# Side-chain preferences of a minibinder against a Bacillota protein

The target is a nucleotide modification associated domain-containing protein from Bacillota, or possibly a single domain of it. Its site is almost entirely helical and mixes nonpolar patches with acidic and basic side chains.

Target sequence: MSIKEIAIEVAELVEKKNRDYGNSFDKTLEEYGDTAYFLRIEDKLSRLKSLSKKDAPEIDESVEDTLKDIIGYTLLMINNKRSKGKVVIF

Starting minibinder, 67 residues: SPDLLDEHPPPGDPRRREVLRRVFREFAPKIGGDPEKRRRLLKAFGLEDLTEEELAEMDRIRKEVMA

Computed backbone of the complex, before any changes:
């Protein structure tokens, strides 16, 4: 599977869930600011660090799911910045 | 992959309490003691299924931040 195919897989999942959530992440960013994104990413990174130190994997999918979550939140963040017609900055 | 964009650590995960603390400390000044603003915050971060112990922890954090 290519890098492009992986990106498309995540994008399709995020698009489906964003429809189901009614743009809830956009609303979260509007009310709580960019800090909401940082808090979610920091939690995911903390989880990856914890998993990387273990030799007894609890669930193999947990690492890939966490990585996909980081990609998904980042796609939603870029989408939010673009929908406001602004340069992607913090 | 059914749990893409998981909003909160599952019950029993030691990081659940840490996530709650970070979220609430960050936004406690914005919500103050308003129960409706607190509910909306928790919903936005996927933390609606809190235990009584977790709710008590949030009350303790609110008092610390607002002191």
């Amino acid at each position: 599977m290519s890098i492009k195919e992986i990106a498309i897989e995540v994008a399709e999942l995020v698009e489906k869930k964003n429809r189901d959530y009614g743009n809830s992440f956009d609303k979260t960013l509007e009310e709580y600011g960019d800090t909401a994104y940082f808090l979610r990413i920091e939690d995911k990174l903390s989880r990856l660090k914890s998993l990387s130190k273990k030799d007894a994997p609890e669930i193999d999918e947990s690492v890939e799911d966490t990585l996909k979550d980081i990609i998904g939140y980042t796609l939603l963040m870029i989408n939010n910045k673009r929908s406001k017609g602004k340069v992607v900055i913090f | 992959s059914p749990d893409l964009l998981d909003e909160h650590p599952p019950p029993g995960d030691p990081r659940r309490r840490e996530v709650l603390r970070r979220v609430f400390r960050e936004f406690a000044p914005k919500i103050g003691g308003d129960p409706e603003k607190r509910r909306r915050l928790l919903k936005a971060f996927g933390l609606e299924d809190l235990t009584e112990e977790e709710l008590a922890e949030m009350d303790r954090i609110r008092k610390e931040v607002m002191a």

The binder initially meets the site through an N-terminal loop and two helices. All structures and binding effects here are computed, not measured. Each variant is built from and compared with the best design so far, called the template.

## 1. R15H

Binder Arg15, in the first helix, forms a salt bridge with target Asp43 and hydrogen-bonds to its backbone, but rests against the like-charged target Arg47. With histidine, predicted binding is essentially unchanged, and the template stays. His15 hydrogen-bonds to Asp43, and relief from repulsion may offset the lost salt bridge.

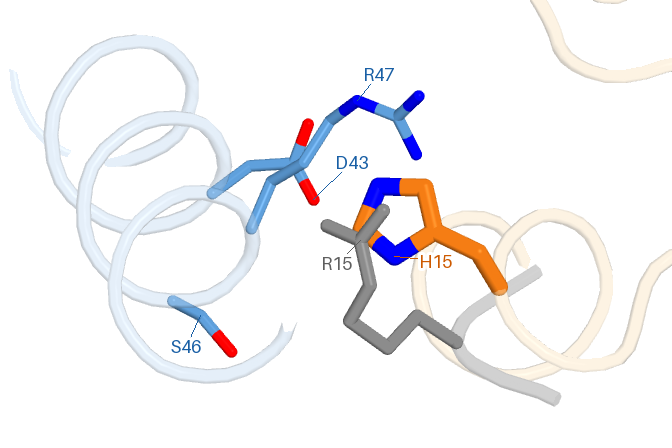
R15H, with the old side chain gray, the new one orange, and target Asp43, Ser46 and Arg47 blue. The close-ups each come from a single predicted structure, whose polar contacts are dashed; the text follows the consensus of the predictions, so the two can differ.

## 2. L4I/L5E/P9I

In the binder's loop, Leu4 contacts target Leu13, Val14, Lys17, Lys68 and Asp69, Leu5 lies against target Gly72, Tyr73 and Leu76, and Pro9 grazes target Asp43. The variant is predicted to bind more tightly and becomes the template.

The loop shifts: Ile4 now meets target Asp69, Gly72 and Tyr73, while Glu5 reaches target Asn18 and Phe25 and hydrogen-bonds to Ser24. Ile9 has no lasting contact. The new polar anchor may help, although no swap is tested alone.

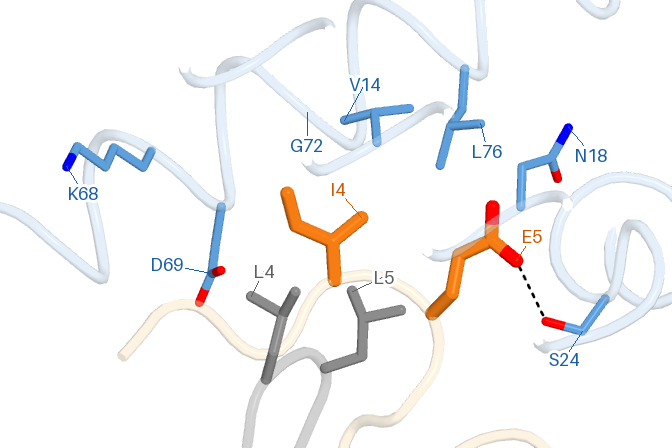
L5E and L4I near target Asn18, Ser24 and Asp69, with the old binder overlaid on the new pose.

## 3. R15V/F45R

Binder Arg15 pairs with target Asp43, and Phe45, in the second helix, covers target Ala36, Leu39 and Arg40. The calculation strongly disfavors this variant and finds no reliable placement for it. Losing the salt bridge, or putting a positive charge on a nonpolar patch beside target Arg40, could be responsible.

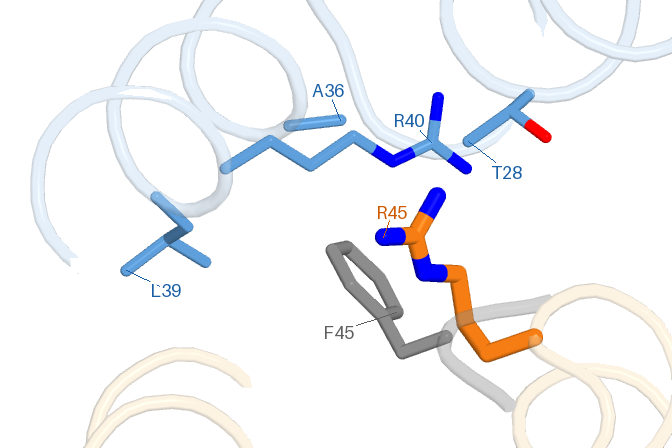
F45R overlaid on the earlier pose, near target Ala36, Leu39 and Arg40.

## 4. D3A/E26Q

Binder Asp3 forms a salt bridge with target Lys44, but its backbone bond to target Asp69 holds two acids close together. Binder Glu26, in the first helix, touches target Thr35 and Leu39. Predicted binding is improved, and both swaps are carried forward.

Ala3 bonds through its backbone to target Lys17 and Asp69, and binder Ile4 gains a backbone bond to Asp69. Gln26 keeps its predecessor's contacts. Removing repulsion plausibly settles the loop, but the two contributions are not separated here.

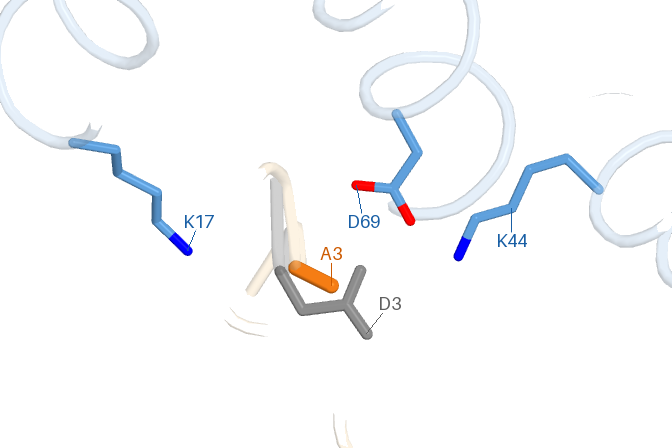
D3A beside target Lys17, Lys44 and Asp69.

## 5. I4Y

Binder Ile4 now nestles against target Leu13, Val14 and Asp69. The tyrosine variant is predicted to bind much more weakly. Tyr4 hydrogen-bonds to the backbone of target Val14 and reaches Tyr73 and Leu76, but binder Pro2, Ala3 and Glu5 lose interactions. The larger ring probably makes its contacts at its neighbors' expense.

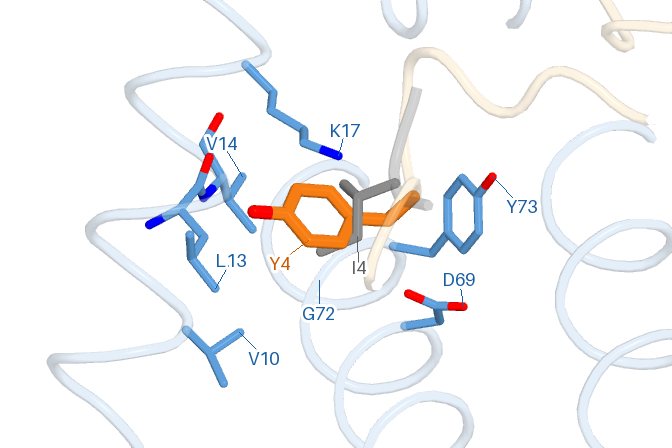
I4Y among target Leu13, Val14, Lys17 and Tyr73.

## 6. D6W

Binder Asp6, also in the loop, leans on target Tyr21 and hydrogen-bonds to it. Tryptophan sharply reduces predicted binding. Trp6 lies instead against target Phe25, Arg40 and Tyr73, while binder Pro2 loses its hold on target Lys17, Asp65 and Lys68. Accommodating the indole appears to displace the loop.

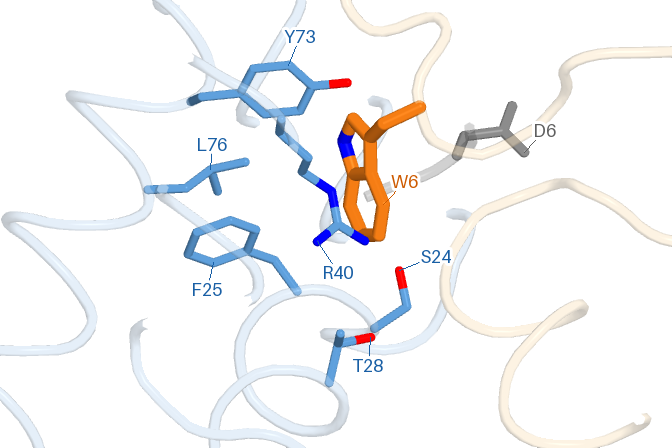
D6W near target Phe25, Arg40 and Tyr73, with the old binder overlaid on the new pose.

## 7. A3R/R22E/F45Y

Binder Ala3 makes backbone bonds to target Lys17 and Asp69, Arg22 brushes target Leu39 and Glu42, and Phe45 sits on target Ala36, Leu39 and Arg40. The combination is heavily disfavored by the calculation, and no dependable complex emerges. Arg3 may be repelled by nearby target lysines, Glu22 by target Glu42, and the Tyr45 hydroxyl may be costly to bury.

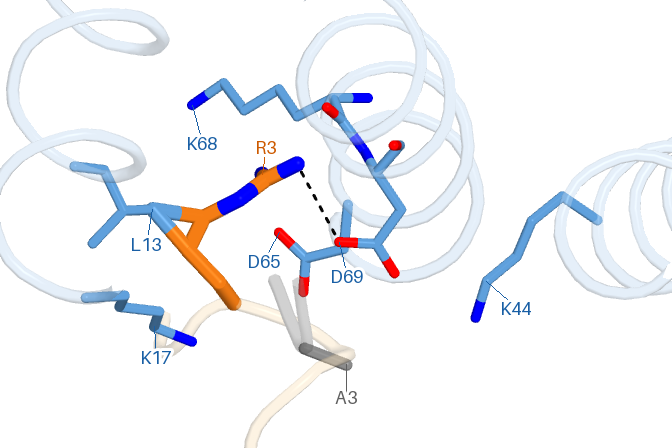
A3R near target Lys17, Lys44, Lys68 and Asp69.

## 8. I4R

The template's Ile4 presents a branched hydrocarbon to target Leu13 and Val14. With arginine, predicted binding falls steeply. The binder's position becomes uncertain, probably because a long, charged side chain suits this partly nonpolar surface poorly.

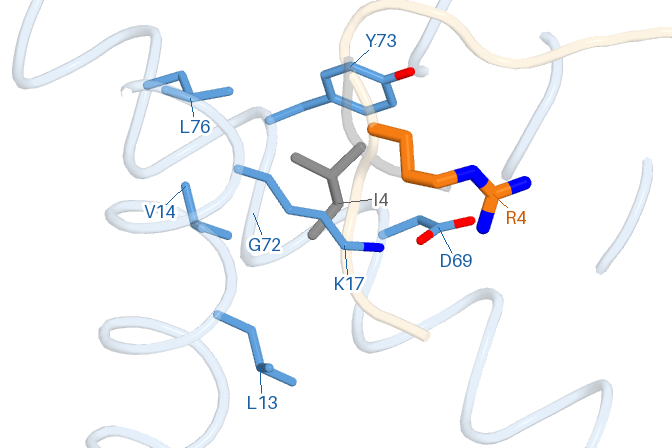
I4R beside target Leu13, Val14, Lys17 and Asp69.

## 9. S1N/A3I

Both binder residues bond through their backbones, Ser1 to target Asp65 and Ala3 to target Lys17 and Asp69. This variant is predicted to bind far more weakly. Asn1 makes no stable contact, and Ile3 touches target Leu13, Lys68 and Asp69 without the former hydrogen bonds. Binder Pro2 also loses contacts, suggesting that added bulk disturbs the backbone's close approach.

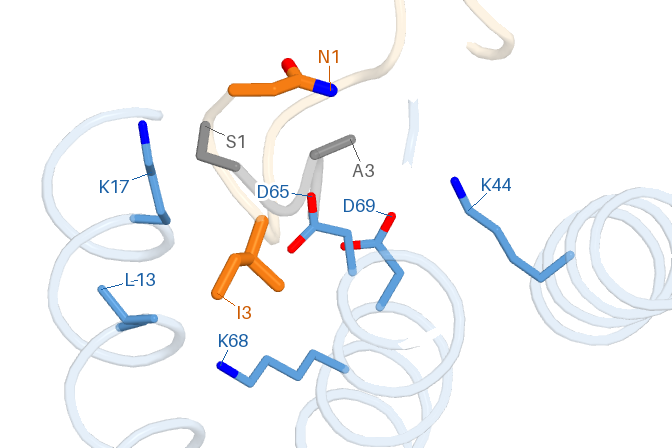
A3I and S1N near target Leu13, Asp65, Lys68 and Asp69.

## 10. S1E/E5K/F45Y

Binder Ser1 bonds to target Asp65, Glu5 to the backbone of target Asn18, Ser24 and Phe25, and Phe45 covers the patch around target Leu39. Predicted binding is greatly reduced, with no trustworthy arrangement of the chains. Lysine cannot accept hydrogen bonds as a carboxylate does, a likely cost, though the other swaps may contribute.

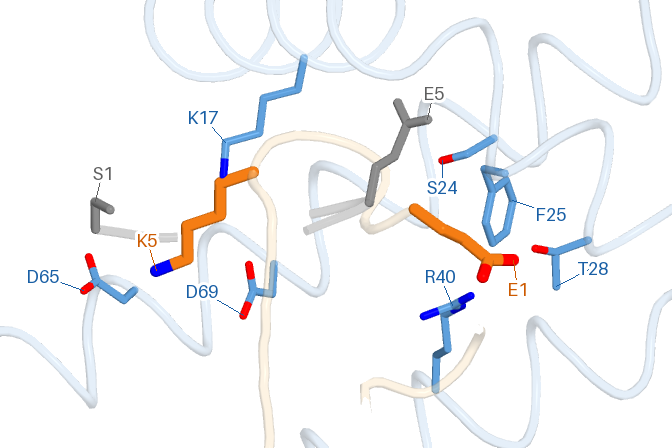
E5K and S1E overlaid on the earlier pose, near target Ser24, Phe25 and Asp65.

## 11. I4E/D6N/L41G

Binder Ile4 contacts target Leu13, Val14 and Asp69, Asp6 bonds to target Tyr21, and Leu41, in the second helix, rests on target Tyr32. The calculation strongly disfavors the variant and cannot place it reliably. Glu4 would bring an acid near target Asp69, while glycine removes packing and may loosen the helix. The individual effects remain unresolved.

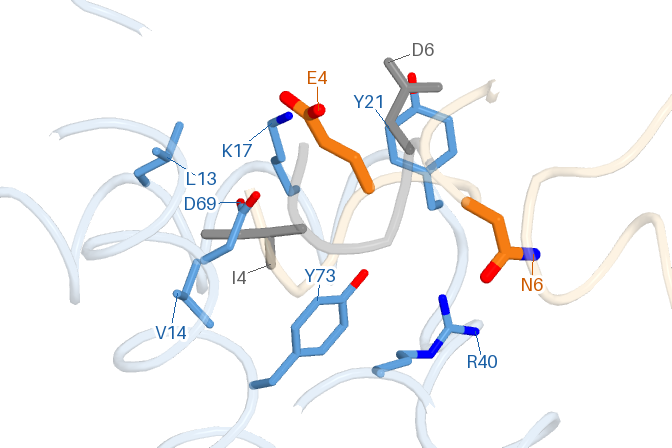
I4E and D6N overlaid on the earlier pose, near target Val14, Tyr21 and Asp69.

## 12. A3D/I4L/E5L

These swaps restore the starting residues where binder Ala3 and Ile4 bond to target Asp69 and Glu5 bonds around target Ser24. The variant is predicted to bind more weakly. Asp3 only skims target Lys17, Leu4 stays on target Leu13 and Val14, and Leu5 returns to target Gly72 and Tyr73. This packing apparently does not repay the lost hydrogen bonds.

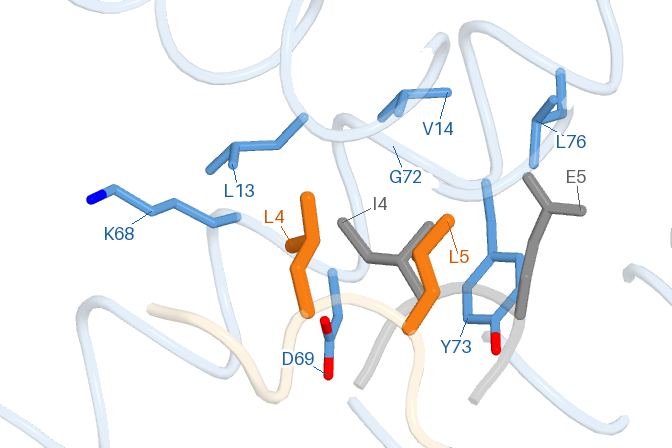
E5L and I4L near target Val14, Asp69 and Tyr73, with the old binder overlaid on the new pose.

## 13. E5L/F27H

Binder Glu5 bonds to target Asn18, Ser24 and Phe25, while Phe27, in the first helix, lies against target Tyr32, Thr35 and Leu39. A large drop in predicted binding follows, leaving the complex poorly defined. Since Leu5 allows a defined complex in variant 12, the more polar His27 may add a penalty of its own.

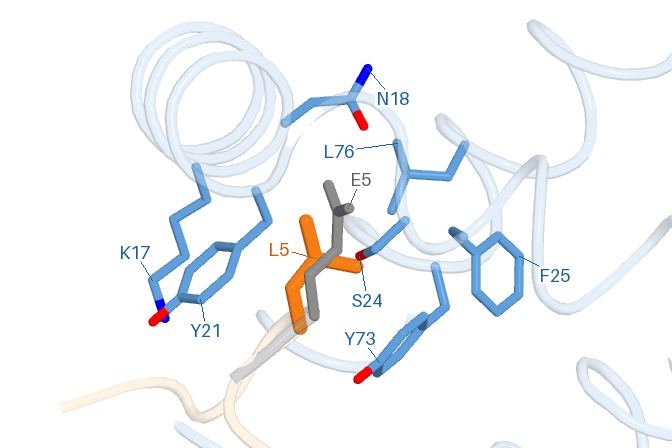
E5L beside target Asn18, Tyr21, Ser24 and Phe25.

## 14. F45E

The ring of binder Phe45 covers target Ala36, Leu39 and Arg40. Glutamate is strongly disfavored by the calculation, which yields no credible binding geometry. Although target Arg40 offers an opposite charge, this patch appears to need nonpolar cover more.

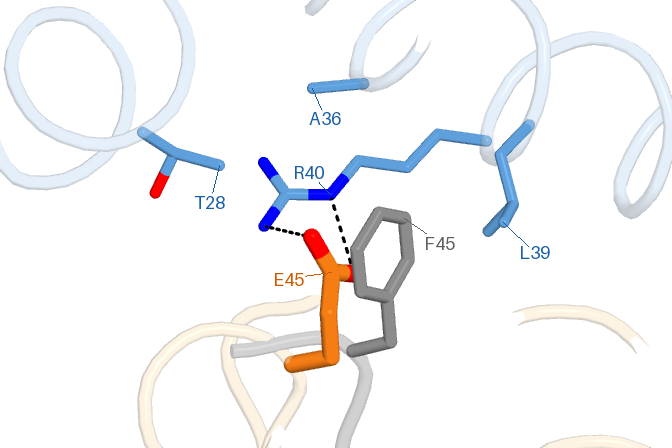
F45E near target Ala36, Leu39 and Arg40.

## 15. R15H

In the current template, binder Arg15 pairs with target Asp43 but lies near both target Lys44 and Arg47. The histidine variant is predicted to bind much more tightly and becomes the template. His15 settles against target Ser46 and Arg47, and binder Asp13 gains a salt bridge to Arg47.

A mostly neutral ring probably relieves the crowding of positive charges. The same swap makes little difference in variant 1, perhaps because arginine there has an extra hydrogen bond and no close approach to Lys44, and the Asp13 bridge already exists.

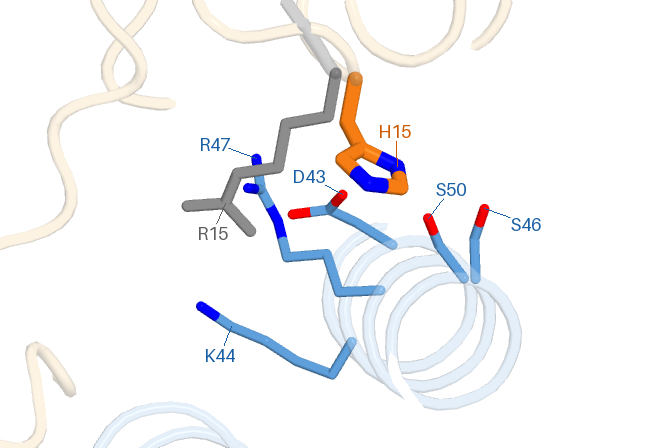
R15H among target Asp43, Lys44, Ser46 and Arg47.

## 16. E7I

Binder Glu7, in the loop, forms a salt bridge with target Lys44, hydrogen-bonds to target Tyr73 and touches target Arg40, though it sits near the acidic Asp69. Isoleucine reduces predicted binding. Ile7 keeps only the Arg40 contact, and binder Ser1 and Pro2 lose backbone bonds. These losses seem to outweigh new hydrogen bonds from binder His15 and Gln26.

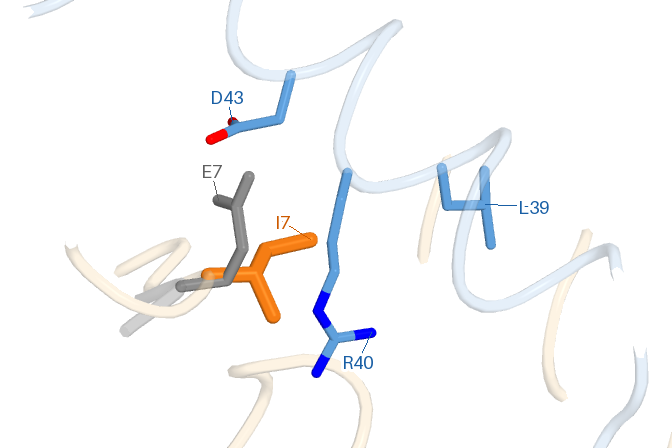
E7I near target Leu39, Arg40 and Asp43, with the old binder overlaid on the new pose.

## 17. V23F

Binder Val23, in the first helix, only just reaches target Leu39. With phenylalanine, the design is predicted to bind far more weakly and has no well-defined position. The ring may be too large for the space, but the contacts do not establish a cause.

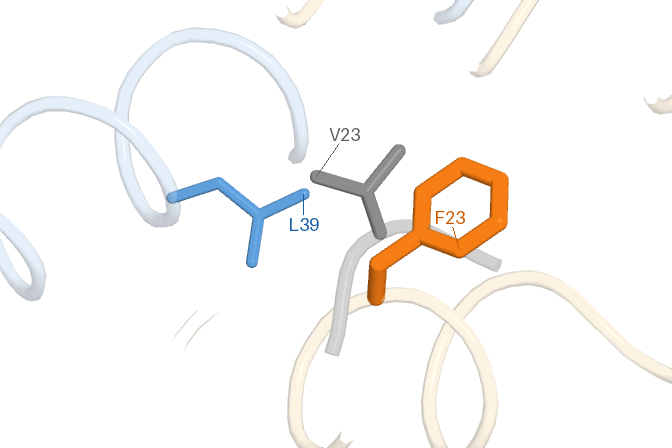
V23F beside target Leu39.

## 18. Q26E

Binder Gln26 touches target Thr35. Restoring glutamate leaves predicted binding about the same, so the template keeps glutamine. Glu26 makes the same contact, and binder His15 gains a hydrogen bond to target Ser46. This indifference suggests that D3A matters more in variant 4, although the backgrounds differ.

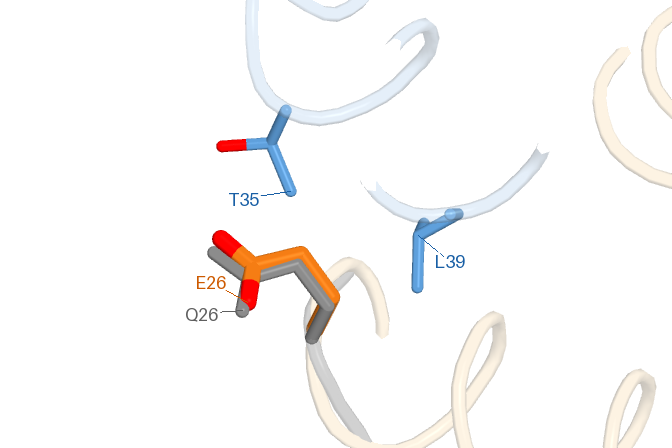
Q26E near target Thr35 and Leu39.

## What the target wants from a binder

The best design is variant 15, which carries D3A/L4I/L5E/P9I/R15H/E26Q. It is predicted to bind much more tightly than the start, and its interface is modelled with confidence.

Final sequence: SPAIEDEHIPPGDPHRREVLRRVFRQFAPKIGGDPEKRRRLLKAFGLEDLTEEELAEMDRIRKEVMA

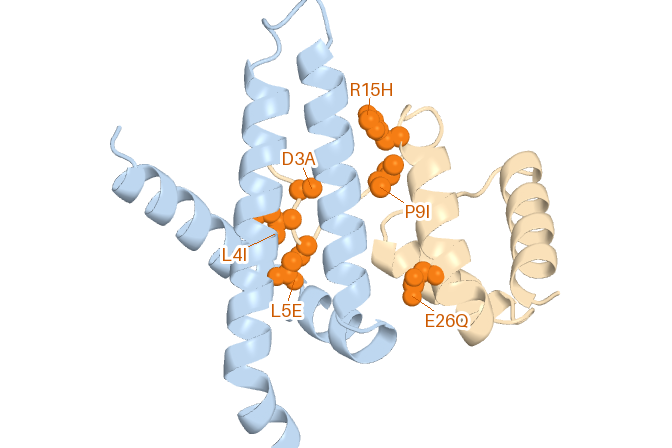
The final complex, with the target pale blue, the binder pale orange and side chains that differ from the start as orange spheres.

The predictions favor an N-terminal loop whose backbone bonds to target Lys17, Asp65 and Asp69, with a small, neutral residue at binder position 3 and a compact aliphatic one at 4. An acidic stretch follows: Glu5 bonds around target Ser24, Asp6 to target Tyr21, and Glu7 to target Lys44 and Tyr73.

Along the binder's helices, they favor nonpolar Phe27, Leu41 and Phe45 over the surface around target Tyr32 and Leu39. With the remodelled loop, histidine is preferred to arginine at position 15, where nearby binder Asp13 pairs with target Arg47. Position 26 accepts glutamine or glutamate.

The calculations argue against large rings at binder positions 4, 6 and 23, charge at 4 or 45, and a nonpolar replacement for Glu7. Bulk at position 3 and the loss of Glu5 also look unfavorable, though that evidence comes only from combined swaps.